Side-chain swaps in an antibody Fv against a winged helix-turn-helix regulator

The target was a winged helix-turn-helix transcriptional regulator from Eubacteriales.

Target sequence: MNYIKLNKDINEVSINGKNISLTNQEAALLEALMENPDTTLSRDSLLKDVWGYKSAGVTRTVDVHIQRLRRKIGTDMIETVHRCGYRLNLDPS

Starting Fv, numbered sequentially along each chain: VH: EVQLQQSGPELVKPGASVKMSCKASGYDFNTNPIHWVKQKPGQGLEWIGYIRPLYGSTKYNEKFKGKATLTSDKSSSTAYMELSSLASEDSAVYYCARFNNEEGLDYWGQGTLVTVSA VL: NIMMTQSPSSLAVSAGEKVTMSCKSSQSLLYDDDEENFLAWYQQKPGQSPKLLIYWASTRYSGVPDRFTGSGSGTDFTLTISSVQAEDLAVYYCHQDYKGYTFGGGTKLEIK

Co-folded model of the target and the binder:
């Protein structure tokens, strides 16, 4: 099980003791996933919650930021759930 | 029309607390963060923090942790900021502003003047 | 923490003149794989609340006259007013929202 600690006020995440700097959007996206562990969050839900978008046509923003977040924290903790959205999984093995 | 209406000026004594309000209208209050900004007389703008009303998520400037507390009430479309342990350096105008997507602070309240006087 | 430095702190020009002012960040405001810089410009006229002018370094907010132009990328940004009008008397603030939220110290524009 991975240990993850987000200090959102300084945009820093600790992954198993290793500190990583995040942008505002990456930190907000990670916060949303961490507040709903093992829960699939839809692209529309993430757009509303993280970006405040009302228009359904901008879901690519979520995908881009998920990819950015995966590059920083590793690909195995953020799970794509086909046709449903994204989910944080702290025990991906 | 998007509007942010702030509560009126406050004259308070050192050591007291004040809670000010920012009432939103003209949009769905839950869709955008409300940011708070301090401006001392004749000085620049200083970011305090924000609240996302949907789940009450907050973010603070480290300088204002323990000084400012941000809350909101979805049913009245109102954001609040409480300032505690007031001192003379807290005398300022305090603005609330809506953050629009990734663009910026597009609508601002008129400001709440707080004066801390002995 | 990203620091924002504006220069000059103040300037005065005649109506109709071109004005430029500088904003520098201590870190790049550009995403690695995006063209967008997370830099905004705000105008605050005397006795008024700030008003959004420019976002993403160069995109004018709705209703902003085209005499206002934002430019620059990375760490160096410029706000230009191509023909200053009397109503442009204000303090201008740059602001970053890349990591945290930071205003610059402001540039006060006066009209002679």

All structures and binding outcomes here are predictions, with no measurements behind them.

The first mutant was VH T31R+L54M+S57A. VH Thr31 lay against target Lys54, VH Leu54 grazed target Asp49, and VH Ser57 hydrogen-bonded to target Lys8 and Glu31. Computed binding was weaker than for the starting template. VH Arg31 met target Lys48, a like charge, and VH Ala57 lacked the hydroxyl for serine's bonds; either could have hurt.

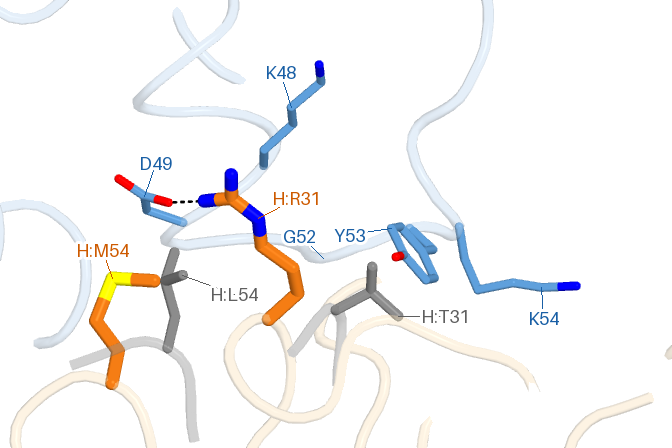
VH T31R+L54M near target Lys48, Asp49 and Lys54, with old side chains gray, new ones orange and target residues blue. Each close-up shows one of several predicted models, with close polar atoms joined by dashes; some don't hold up in repeat predictions, and the text doesn't count them.

VL Y31F+D33S changed a tyrosine resting on target Thr23 and Arg68 and an aspartate salt-bridged to Arg71. In this binder, the pair reduced predicted binding. VL Phe31 lay against target His65 and Arg68, while VL Ser33 only brushed Arg68. Losing an acid beside this basic helix was a plausible cost.

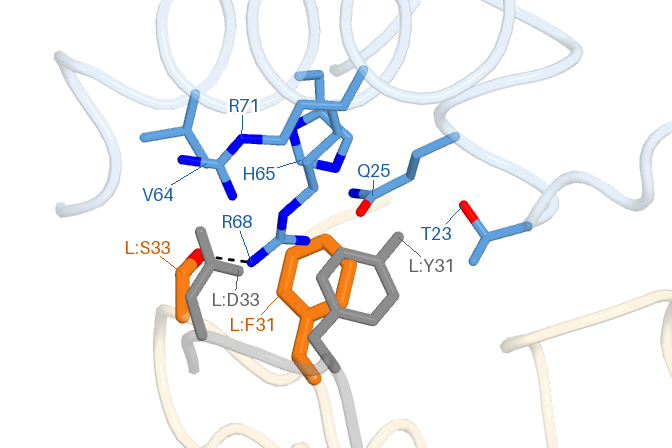
VL Y31F+D33S near target Thr23, His65, Arg68 and Arg71.

VL D33I+D34W replaced the acids paired with target Arg71 and Arg68, respectively. This mutant was predicted to bind less tightly than the template. VL Ile33 reached target Val64 and Arg68, and VL Trp34 reached Thr61 and His65. Although VL Asp32 took over a bridge to Arg68, hydrophobic contact apparently could not replace the original charge pairs.

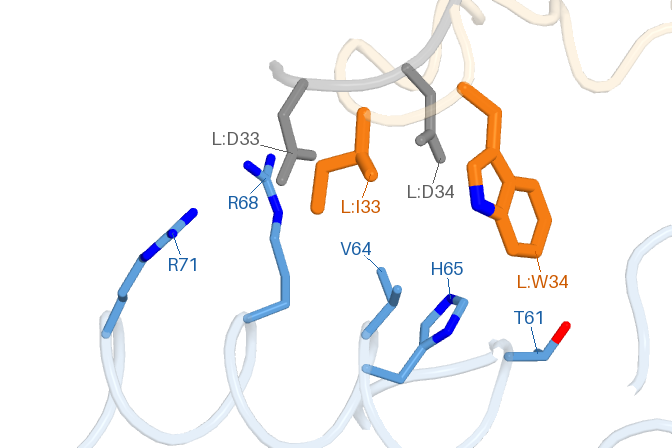
VL D33I+D34W near target Thr61, Val64, His65, Arg68 and Arg71.

In VH N101G+E103D, the asparagine had grazed target Trp51 and Gly52, and the glutamate had no lasting contact. The swaps strengthened modelled binding, and this mutant became the template. The VH Gly101 backbone hydrogen-bonded to target Gln25 and the Trp51 backbone, while VH Asp103 stayed clear. Glycine may have let CDR-H3 settle closer, though neither swap was tried alone.

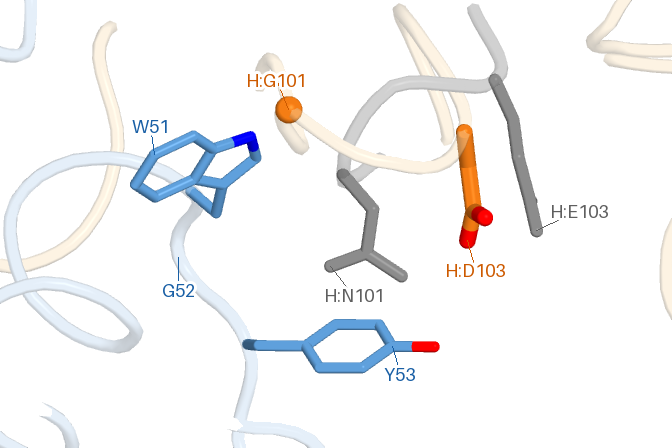
VH N101G+E103D near target Trp51, Gly52 and Tyr53.

VH R52I+E102Y came with VL G100N. VH Arg52 had bridged to target Glu31 and bonded to the Asp49 backbone, VH Glu102 had touched Trp51, and the VL Gly100 backbone had bonded to Asn24. Computed binding was far weaker, and the Fv could not be placed reliably. Removing arginine from an acidic patch was one possible cause.

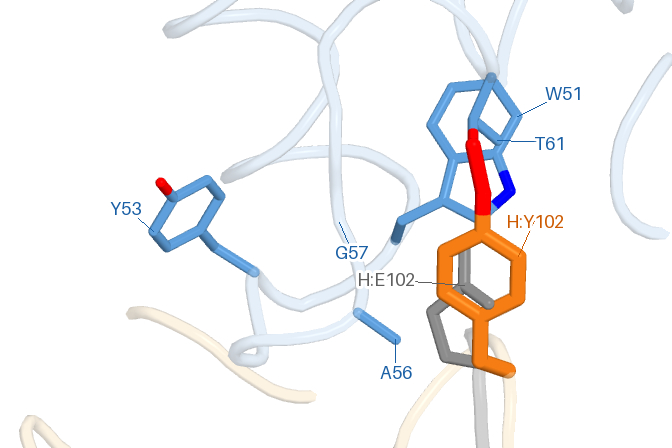
VH E102Y near target Trp51, Tyr53 and Thr61.

The next mutant combined VH L54T+N100G with VL D34N. The leucine had rested on target Asp49, the asparagine had skimmed Trp51 to Tyr53, and the aspartate had bridged to Arg68. Together, the swaps reduced predicted binding. VH Thr54 and Gly100 hardly reached the target, and neutral VL Asn34 lost the bridge, again suggesting that charge mattered there.

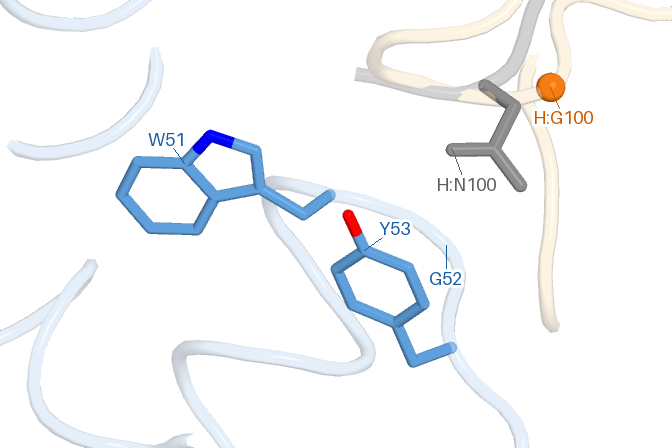
VH N100G near target Trp51, Gly52 and Tyr53.

VH T31I+L54R altered a threonine touching target Lys48 and Gly52 and the leucine on Asp49. This mutant was expected to bind far less tightly than the template. VH Ile31 kept the same neighbors and VH Arg54 bridged to Asp49, but VH Ser57 and Lys59 lost hydrogen bonds at target Lys8 and Asp9. The new bridge may have pulled CDR-H2 out of position.

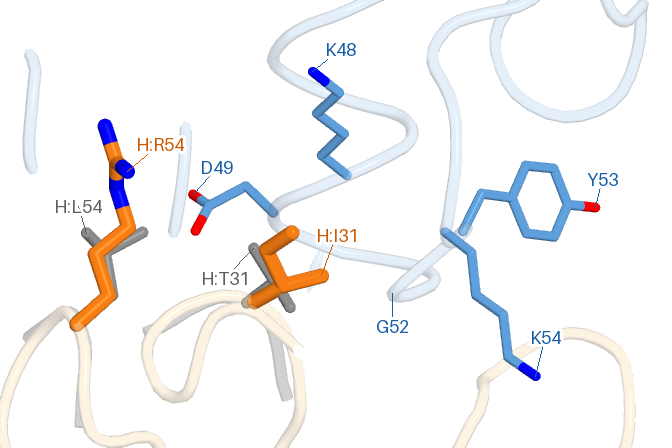
VH T31I+L54R near target Lys48, Asp49 and Gly52.

VH E102W with VL G100H replaced the glutamate on target Trp51 and the glycine bonded to Asn24. The pair weakened modelled binding. VH Trp102 lay among target Leu47, Trp51, Lys54, Val58 and Thr61, and VL His100 added Asp9 and Ile10 while keeping the Asn24 bond. However, VH Tyr55 left target Glu31, Ala32 and Glu35, so accommodating the rings perhaps cost contact elsewhere.

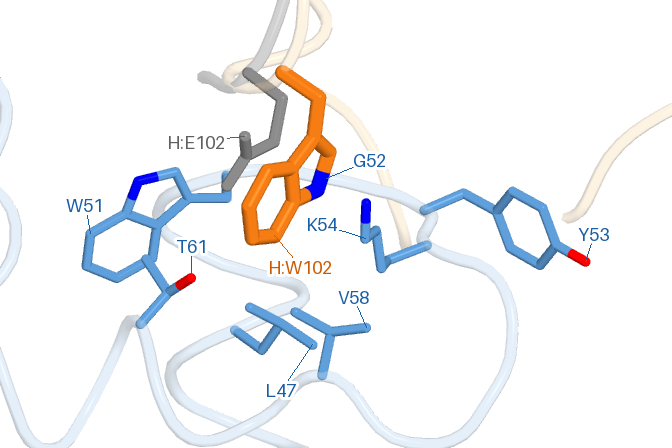
VH E102W near target Leu47, Trp51, Lys54, Val58 and Thr61.

In VL Y31I+D97E+Y98K, VL Tyr31 had touched target Thr23, Glu26 and Arg68, hydrogen-bonding to Glu26. VL Asp97 and Tyr98 had held target Asn24 through their backbones, with the latter also on Thr23. Computed binding was weaker. The backbone bonds survived, but VL Ile31 retained only Arg68, suggesting that tyrosine's reach and hydroxyl were missed.

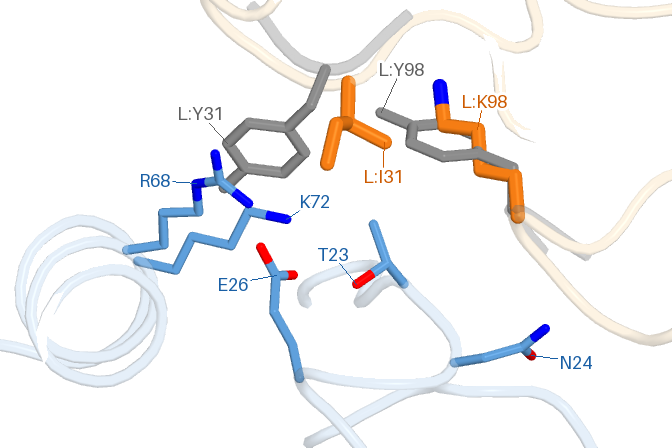
VL Y31I+Y98K near target Thr23, Asn24, Glu26 and Arg68.

VH L54R with VL G100H revisited the leucine on target Asp49 and the glycine at Asn24. In this binder, they sharply reduced predicted binding. VL His100 touched target Ile10 and VH Arg54 again bridged to Asp49, while VH Ser57 and Lys59 again lost bonds at Lys8 and Asp9. The repetition cast suspicion on the arginine.

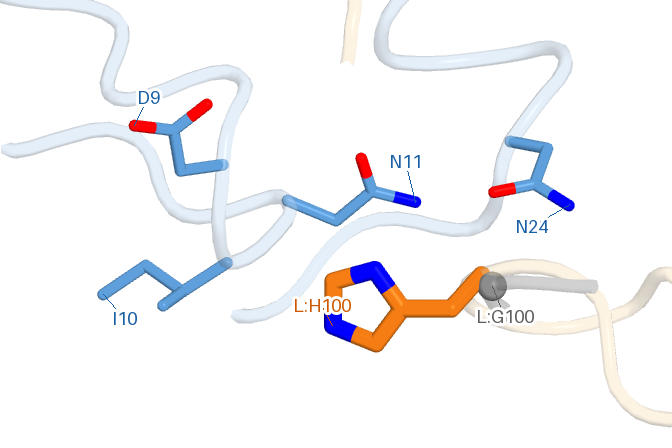
VL G100H near target Asp9, Ile10, Asn11 and Asn24.

VH N32S with VL Y101P changed an asparagine against target Gly52 and a tyrosine that touched and hydrogen-bonded to Asn24. This mutant was predicted to bind far less tightly, and no dependable arrangement of the complex emerged. Proline, lacking both the aromatic ring and a backbone NH, may have disrupted CDR-L3.

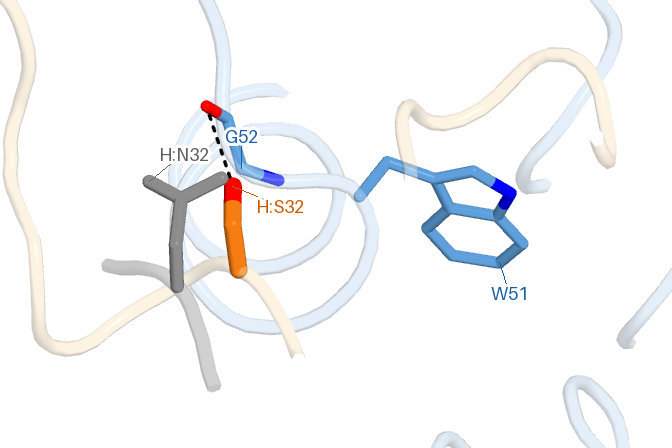
VH N32S near target Trp51 and Gly52.

VL Y98R+G100N altered two backbone partners of target Asn24, the tyrosine also touching Thr23. The swaps greatly weakened modelled binding. Those contacts persisted and VL Asn100 bonded to the target Asp9 backbone, but the Fv shifted and VH Tyr55 left Glu31 and Ala32. The shift probably outweighed the local gain.

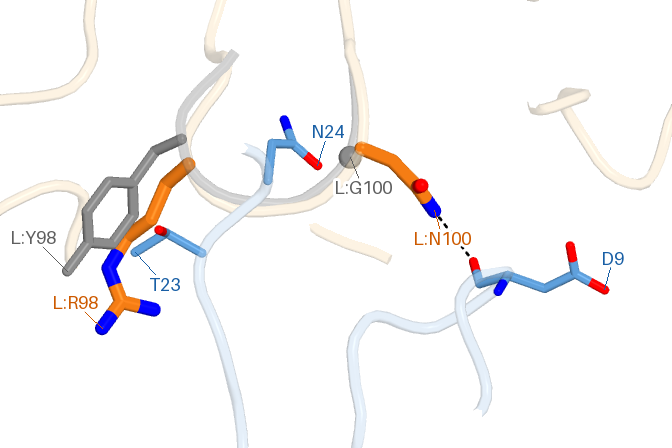
VL Y98R+G100N near target Asp9, Thr23 and Asn24.

VH N32P+E102W with VL G100H replaced the residues at target Gly52, Trp51 and Asn24, respectively. Computed binding was far tighter, and this mutant became the template. VH Trp102 now lay against target Asn24, Gln25, Ala28 and Trp51 and hydrogen-bonded to the Val50 backbone. VL His100 covered target Ile10 and Asn11 and kept the Asn24 bond. VH Pro32 made no lasting contact, yet it alone distinguished this mutant from the earlier tryptophan and histidine pair. It may have stiffened CDR-H1 and indirectly steered the indole into a better site.

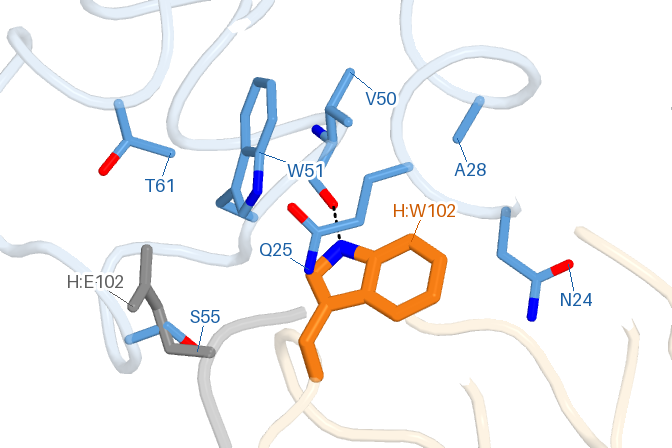
VH E102W near target Asn24, Gln25, Ala28, Val50 and Trp51.

VH L105F with VL L30S changed two leucines that had no persistent target contact. The pair boosted predicted binding and was carried into the template. Neither new side chain engaged the target, but VL Tyr31 gained hydrogen bonds to target Thr23 and His65. An indirect adjustment of the loops seemed likely, though neither swap could be singled out.

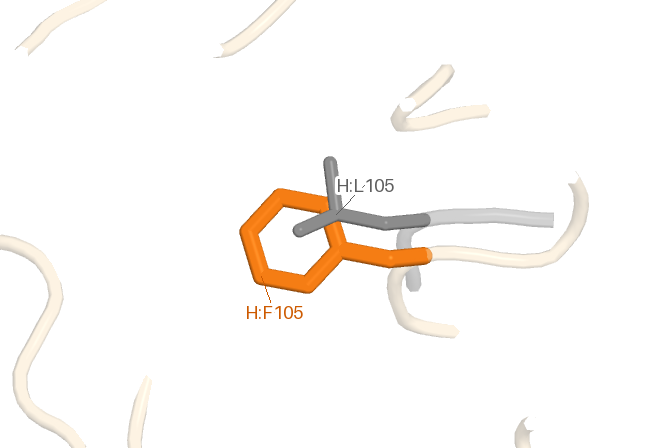
VH L105F, with no target residue close enough to be drawn.

In VH Y55F+G101D, the tyrosine had spanned target Glu31, Ala32 and Glu35, and the glycine backbone had bonded to Lys54. This mutant was expected to bind far less tightly than the template. VH Phe55 kept only Ala32, while VH Asp101 touched target Gly52 and Lys54 and bonded to the Lys54 backbone. Losing either the hydroxyl or glycine's flexibility could have been responsible.

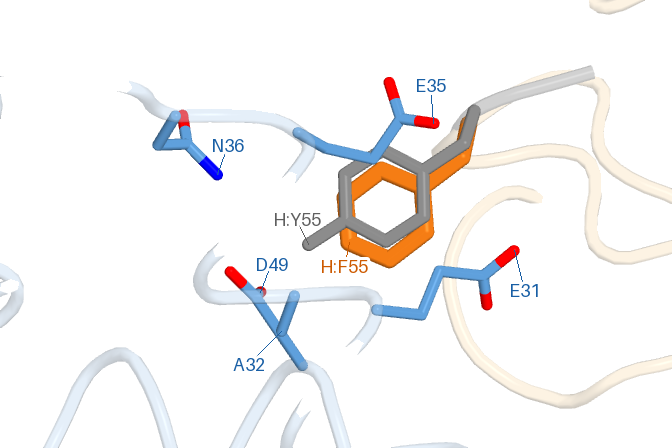
VH Y55F near target Glu31, Ala32 and Glu35.

VH K59Y+N100R came with VL Y98L. The lysine had hydrogen-bonded to target Asn11 and the Lys8 and Asp9 backbones, the asparagine had brushed Gly52, and the tyrosine had contacted Thr23 and Asn24. The swaps greatly weakened modelled binding. VL Leu98 kept its contacts and VH Arg100 stayed peripheral, but VH Tyr59 touched target Lys8 and Asp9 without hydrogen bonds, and VH Tyr50 lost Lys8. Removing lysine's ammonium group was the likeliest cost.

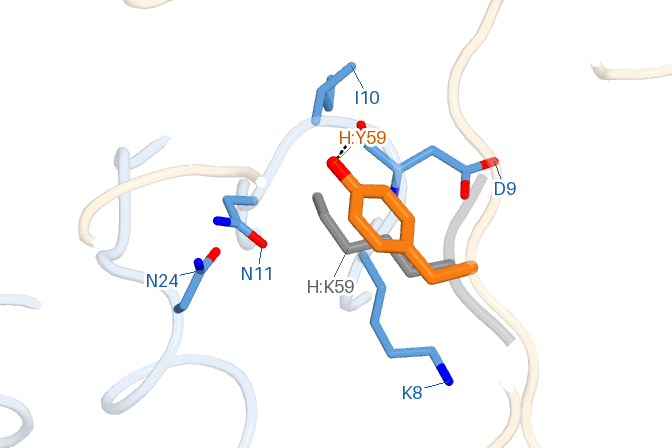
VH K59Y near target Lys8, Asp9 and Asn11.

The best design overall carried VH N32P+N101G+E102W+E103D+L105F and VL L30S+G100H. It was predicted to bind far better than the starting Fv, with a confidently modelled interface.

Final Fv: VH: EVQLQQSGPELVKPGASVKMSCKASGYDFNTPPIHWVKQKPGQGLEWIGYIRPLYGSTKYNEKFKGKATLTSDKSSSTAYMELSSLASEDSAVYYCARFNGWDGFDYWGQGTLVTVSA VL: NIMMTQSPSSLAVSAGEKVTMSCKSSQSLSYDDDEENFLAWYQQKPGQSPKLLIYWASTRYSGVPDRFTGSGSGTDFTLTISSVQAEDLAVYYCHQDYKHYTFGGGTKLEIK

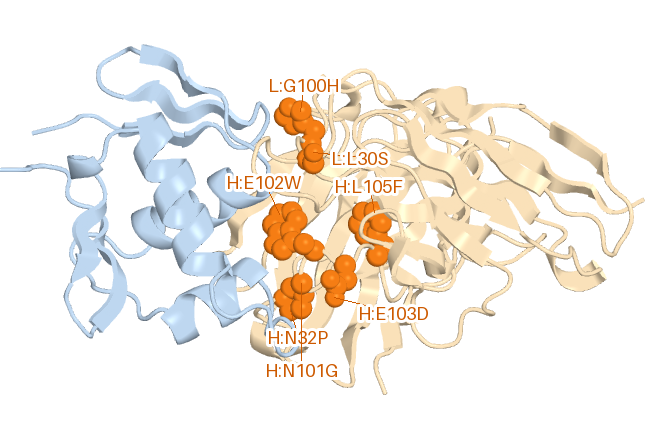
The whole final complex, with the target pale blue, the binder pale orange and side chains that differ from the start as orange spheres.

For this target, the predictions favored hydrogen-bonding side chains at Lys8 to Asn11, supplied by VH Tyr50, Ser57 and Lys59. The patch around target Glu31, Glu35 and Asp49 suited the positive charge of VH Arg52, the polar ring of VH Tyr55 and a neutral VH Leu54. Target Arg68 and Arg71 suited the acids VL Asp33 and Asp34, with VL Tyr31 bonding nearby to Thr23 and His65. Target Asn24 was held by the CDR-L3 backbone and VL Tyr101. Beside it, the surface running to target Trp51 favored the large aromatic VH Trp102 next to a flexible VH Gly101, but Trp102 and VL His100 paid off only with VH Pro32.

The predictions argued against neutralizing the CDR-L1 acids, removing the CDR-H2 hydrogen-bond donors, or placing arginine at VH 54, asparagine at VL 100 or proline at VL 101, although each was seen only alongside other swaps. New contacts tended not to help when established ones in CDR-H2 were displaced.